A lysine projects from a helix of the target, one turn from an aspartate and beside a hydrophobic patch that extends to nearby strands and a loop. This was the site chosen for a nanobody against a DUF1659 domain-containing protein from Peptoniphilus. All structures and binding effects described here were computed, and none was measured.

Target sequence (possibly one domain of the protein): MAYTEKAFGAKLKIDFNGGKSANGKDLVKSKTFKNLNTEAAIENIADVADKLAGLVKFEKTAVKKIVEIEIVEG

Starting nanobody: QVQLQESGGGLEQPGGSLRLSCATSGVTSNNYDTGWYRQAPGKQRELVATFFYVGIILYADFVEGRFTISRDNAKNTVYLQMNGLRPEDTAVYYCHANIKPAGSRYETDYWGQGTQVTVSS

Residues are numbered sequentially along each chain, without an antibody numbering scheme. In the starting model, the target lysine, K51, formed salt bridges with the binder's D33 in CDR1 and E107 in CDR3, and a hydrogen bond with N98 in CDR3. The binder's K100 paired with the target aspartate, D47, while F52, Y53, V54 and I56 of CDR2 lay against the helix and the adjoining patch. Each variant carried one replacement and was compared with the working design, the best found up to that point.

## Variant 1: G55A

With G55A in CDR2, computed binding went down. The binder's glycine had only grazed N35 in a target loop, and with alanine the model could not place the binder reliably. Glycine can adopt backbone angles and fit spaces that other residues cannot, so even a methyl group may have disturbed this part of CDR2.

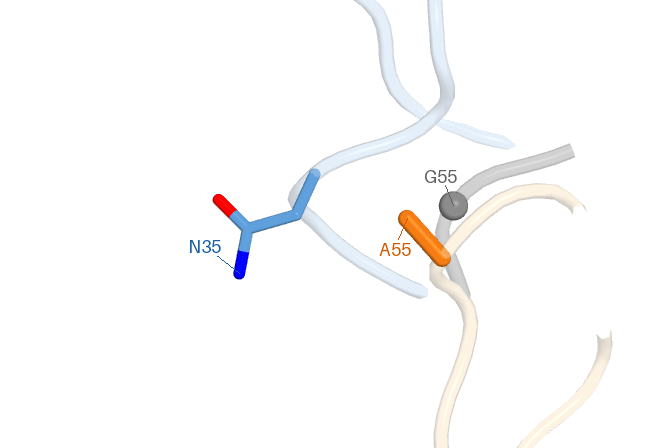
G55A is shown near target N35, with the old side chain in gray, the new one in orange and target residues in blue. Each close-up shows one of several predicted models, with close polar atoms joined by dashes; the text goes by what most predictions agree on, which may be fewer bonds.

## Variant 2: V54W

The V54W variant was predicted to bind more weakly. The binder's valine had nestled among target L36, A40, N44 and V48, where loop meets helix, and its backbone had hydrogen-bonded to that of target N37. Tryptophan yielded no dependable binding geometry. Its double ring was probably too large for this recess.

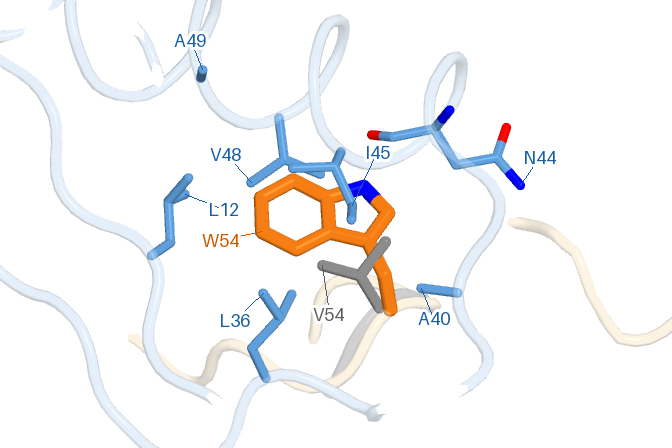
V54W is laid onto the earlier design's pose, among target L12, L36, A40, N44, I45, V48 and A49.

## Variant 3: I56F

I56F made the nanobody less likely to bind, by the model. This CDR2 isoleucine had rested against the target's strand residues L12 and F33 and loop residue L36, but the complex with phenylalanine was too uncertain to interpret. Both side chains are hydrophobic, which suggests that a flat, larger ring was the wrong shape here.

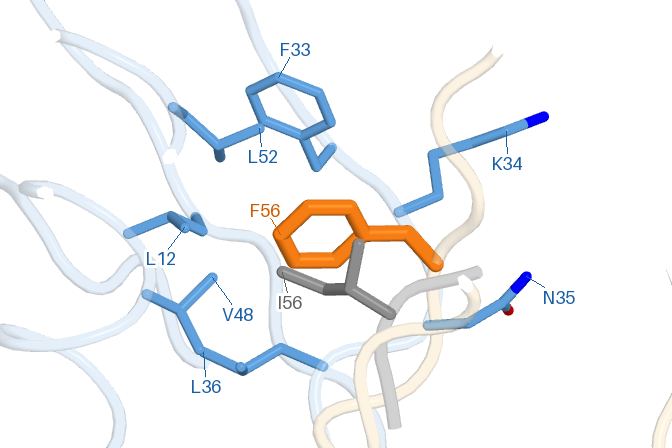
I56F is shown with target L12, F33, K34, N35, L36, V48 and L52.

## Variant 4: F52Y

Computed binding was essentially unchanged by F52Y. Like the binder's phenylalanine, tyrosine covered V48, K51 and L52 on the target helix. Either ring can lie against aliphatic groups, including the carbon stem of a lysine, and the added hydroxyl brought no evident benefit. The working design kept phenylalanine.

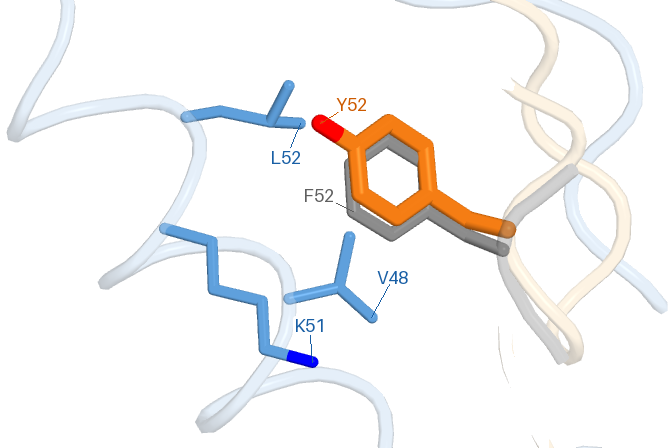
F52Y is shown against target V48, K51 and L52.

## Variant 5: G55D

G55D lowered computed binding. In place of the glycine's light touch on target N35, there was no well-defined complex. Aspartate adds a charge that is costly to bury, but neutral alanine had also been unfavorable, so the simpler inference was that this binder position had little tolerance for a side chain.

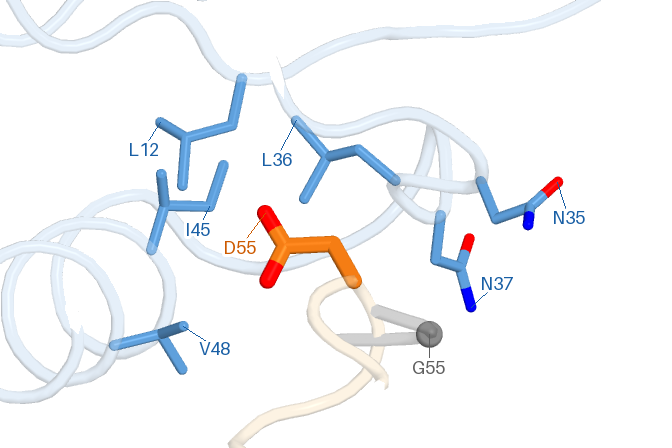
G55D is laid onto the earlier design's pose, near target L12, N35, L36, N37, I45 and V48.

## Variant 6: K100P

By the model, K100P was less likely to bind. The CDR3 lysine had formed a salt bridge with target D47, and the proline variant found no convincing position on the target. Proline removes the charge, but it also restricts the backbone and lacks an amide hydrogen. This variant alone could not separate those effects.

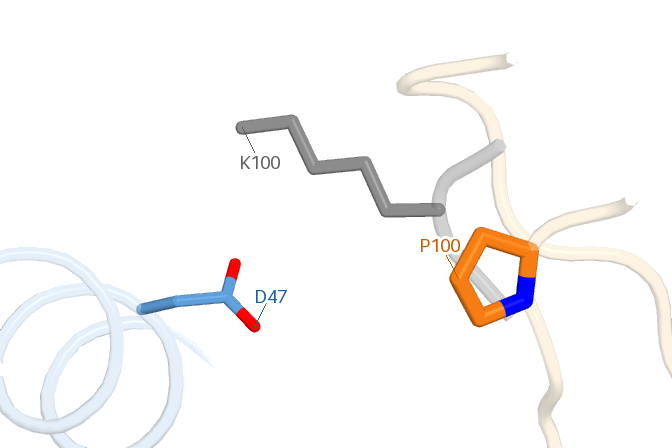
K100P is shown with target D47.

## Variant 7: K100R

K100R left predicted binding about where it was, and lysine was retained. Arginine preserved the positive charge but made no consistent contact with the target. Since the salt bridge to target D47 could disappear at little cost, proline's effect more plausibly came from altering the CDR3 backbone.

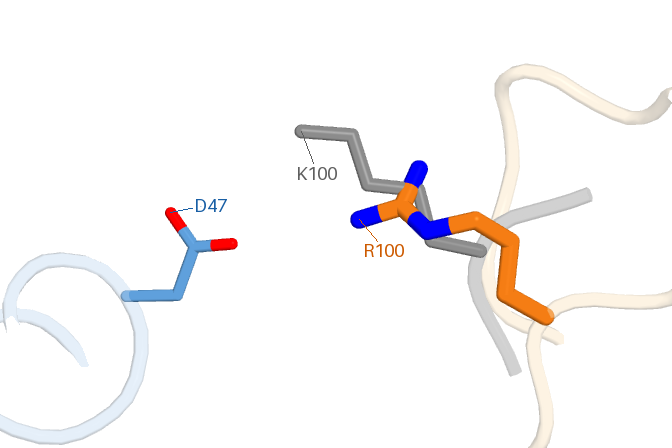
K100R is shown with target D47.

## Variant 8: V54I

Computed binding went up with V54I. Isoleucine kept the valine's contacts with target L36, A40, N44 and V48, along with the backbone hydrogen bond to N37, and also reached I45 on the helix. One extra carbon on a similarly branched side chain apparently filled the recess more completely. The gain came despite loss of the hydrogen bond from binder N98 to target K51, and V54I entered the working design.

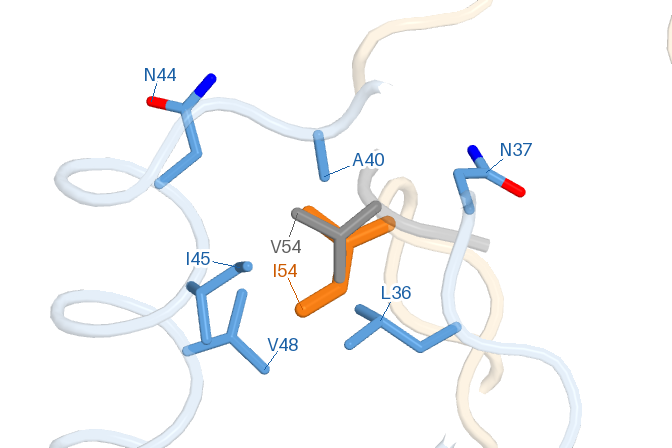
V54I is shown among target L36, N37, A40, N44, I45 and V48.

## Variant 9: G55Y

G55Y was predicted to bind far more weakly. In the updated working design, the binder's glycine skimmed K34, N35 and N37 of the target loop, whereas tyrosine left the binder's placement unresolved. Small, acidic and aromatic replacements had now all been unfavorable, consistent with a need for glycine's flexibility or minimal size.

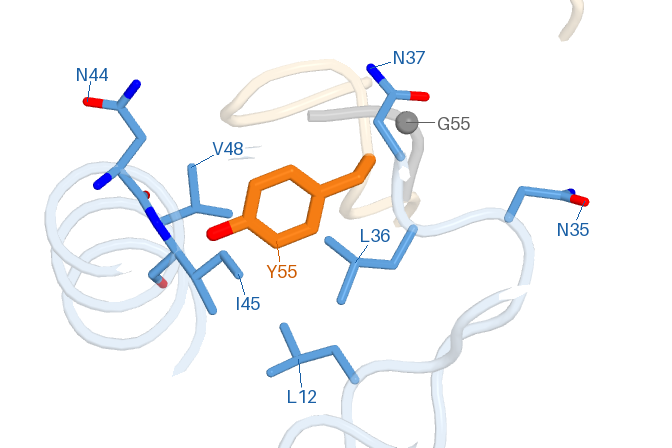
G55Y is laid onto the earlier design's pose, near target L12, N35, L36, N37, N44, I45 and V48.

## Variant 10: F52G

Computed binding fell sharply with F52G. The replacement removed the binder ring that had covered target V48, K51 and L52, and no trustworthy complex emerged. Glycine would leave that stretch of helix uncovered and might loosen CDR2 as well.

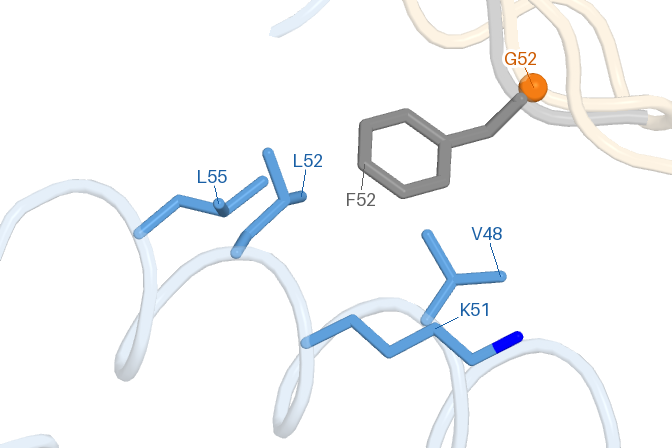
F52G is laid onto the earlier design's pose, facing target V48, K51, L52 and L55.

## Variant 11: F52V

The nanobody carrying F52V was much less likely to bind, by the model. Valine was hydrophobic, yet it gave no reliable arrangement to replace the ring's contacts with target V48, K51 and L52. Together with the glycine and tyrosine results, this suggested that the position needed the reach and broad face of an aromatic side chain.

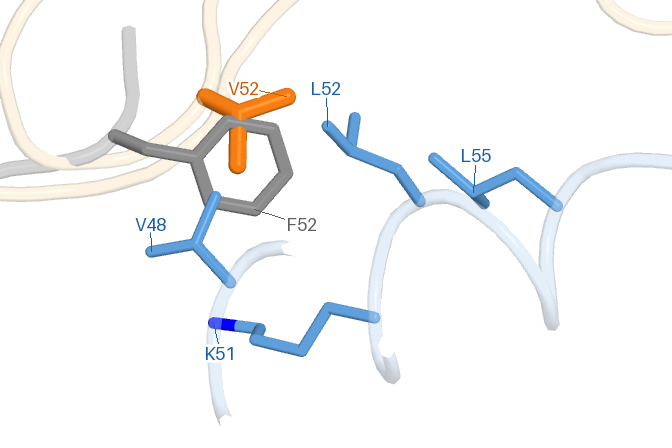
F52V is shown facing target V48, K51, L52 and L55.

## Variant 12: I54M

I54M brought a large drop in computed binding. The binder's isoleucine had fitted among target L36, A40, N44, I45 and V48, with its backbone bonded to N37; with methionine, the model settled on no clear fit. Methionine is similar in volume but longer, unbranched and more flexible. The recess seemed to prefer the compact shape of valine and isoleucine, which branch close to the backbone.

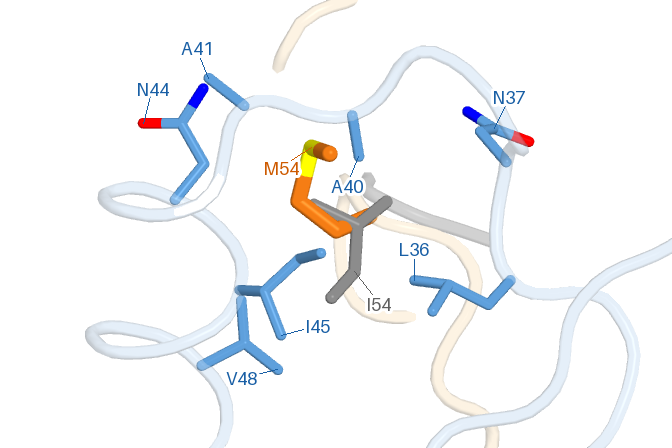
I54M is laid onto the earlier design's pose, among target L36, N37, A40, A41, N44, I45 and V48.

## Variant 13: L58E

Weaker binding was predicted for L58E. In the working design, this CDR2 leucine leaned against the target's helical leucines, L52 and L55. The glutamate variant could not be positioned with confidence. A carboxylate would lose favorable contact with water beside these nonpolar groups and gain little in return, which may explain the decline.

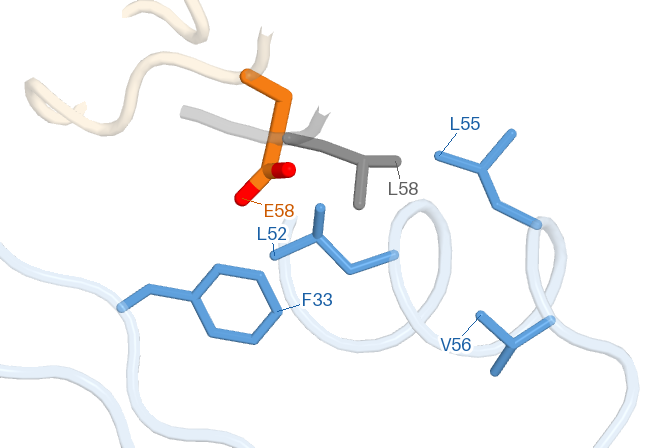
L58E is shown near target F33, L52, L55 and V56.

## Variant 14: E107Y

E107Y was predicted to bind more tightly. The CDR3 glutamate had formed a salt bridge with target K51, while tyrosine only brushed D47 and K51. Elsewhere, binder N98 regained its hydrogen bond to K51.

Such light tyrosine contacts did not explain the gain by themselves. The restored hydrogen bond may have helped, as may the removal of a negative charge that had sat near target D47 in the starting model. E107Y joined V54I in the working design.

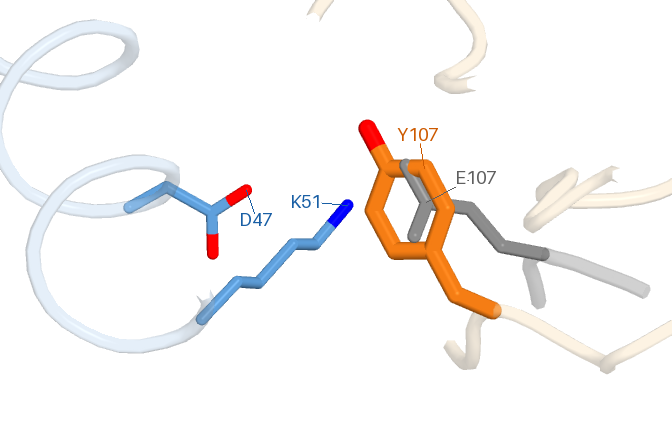
E107Y is shown beside target D47 and K51.

## Variant 15: D33R

When D33R was introduced in CDR1, computed binding went down. The binder's aspartate had formed a salt bridge with target K51, but arginine made only marginal contact with target L55. The hydrogen bond from binder N98 to K51 also disappeared. Reversing the charge probably cost the lysine its remaining acidic partner and introduced repulsion.

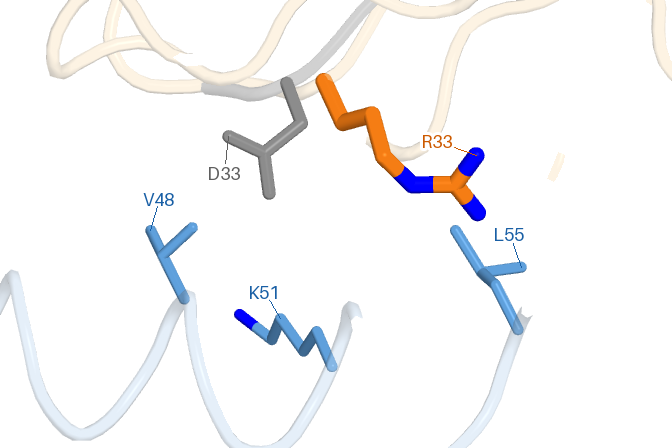
D33R is shown near target V48, K51 and L55.

## Variant 16: Y53K

With Y53K, the nanobody was more likely to bind, by the model. The CDR2 tyrosine had lain against target N44 and hydrogen-bonded to it. Lysine stretched along N44, D47 and V48 and formed a salt bridge with D47. Its carbon chain and charged tip plausibly suited this mixed surface, even though the tip came near the like-charged target K51.

The surrounding interface shifted too. Binder N31 gained a hydrogen bond to target N44, and Y107 settled against D47, while binder D33 came near the negative charge of D47. Binder I56 lost contact with target L36 and V48, and binder L58 with target L55. The new salt bridge was therefore a likely contributor within a wider adjustment. Y53K was carried forward.

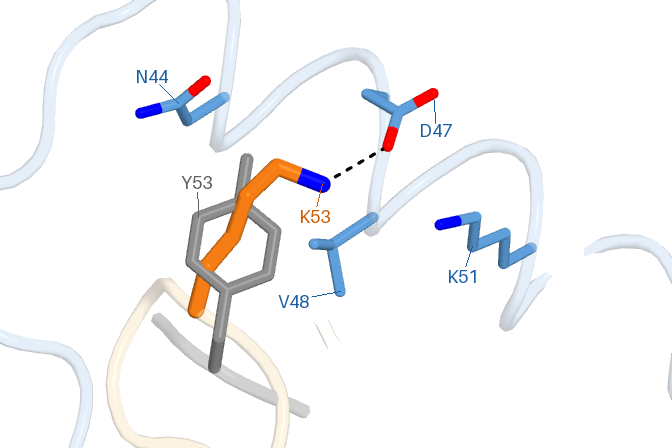
Y53K is shown with target N44, D47, V48 and K51.

## The resulting design

The best design overall combined Y53K+V54I+E107Y. It was predicted to bind far more tightly than the starting nanobody, although confidence in its modelled interface was only moderate.

Final nanobody: QVQLQESGGGLEQPGGSLRLSCATSGVTSNNYDTGWYRQAPGKQRELVATFFKIGIILYADFVEGRFTISRDNAKNTVYLQMNGLRPEDTAVYYCHANIKPAGSRYYTDYWGQGTQVTVSS

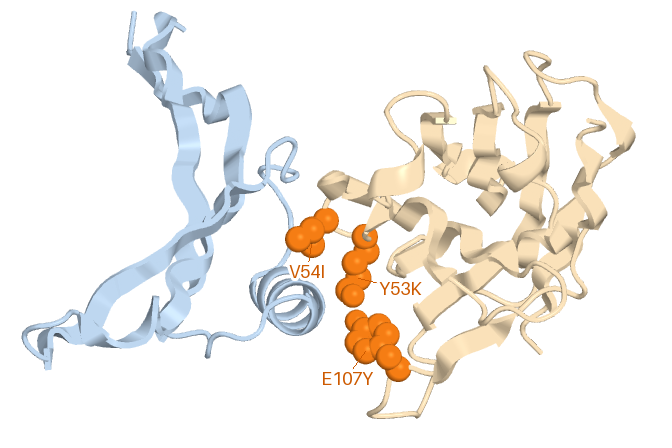
The whole final complex is shown with the target in pale blue, the binder in pale orange and the side chains that differ from the start as orange spheres.

## What the predictions favored

The predictions favored a closely fitted hydrophobic CDR2. Binder position 52 called for an aromatic ring, phenylalanine or tyrosine, over target V48, K51 and L52. Position 54 did best with isoleucine in the recess between target loop and helix, with its backbone bonded to target N37. Glycine was preferred at binder position 55, isoleucine at 56 against target L12 and F33, and leucine over glutamate at 58.

Around the helix's charged pair, the model favored binder D33 opposite target K51, supported by N98, and a lysine at binder position 53 reaching target D47. Salt bridges were not equally valuable: the one from binder K100 appeared dispensable, and tyrosine did better at 107 than the glutamate that had paired with K51.

The changes to avoid, by these predictions, were small side chains at binder position 52, long or bulky ones at 54, any of the tested side chains at 55, phenylalanine at 56, an acid at 58, a positive charge at 33 and proline at 100.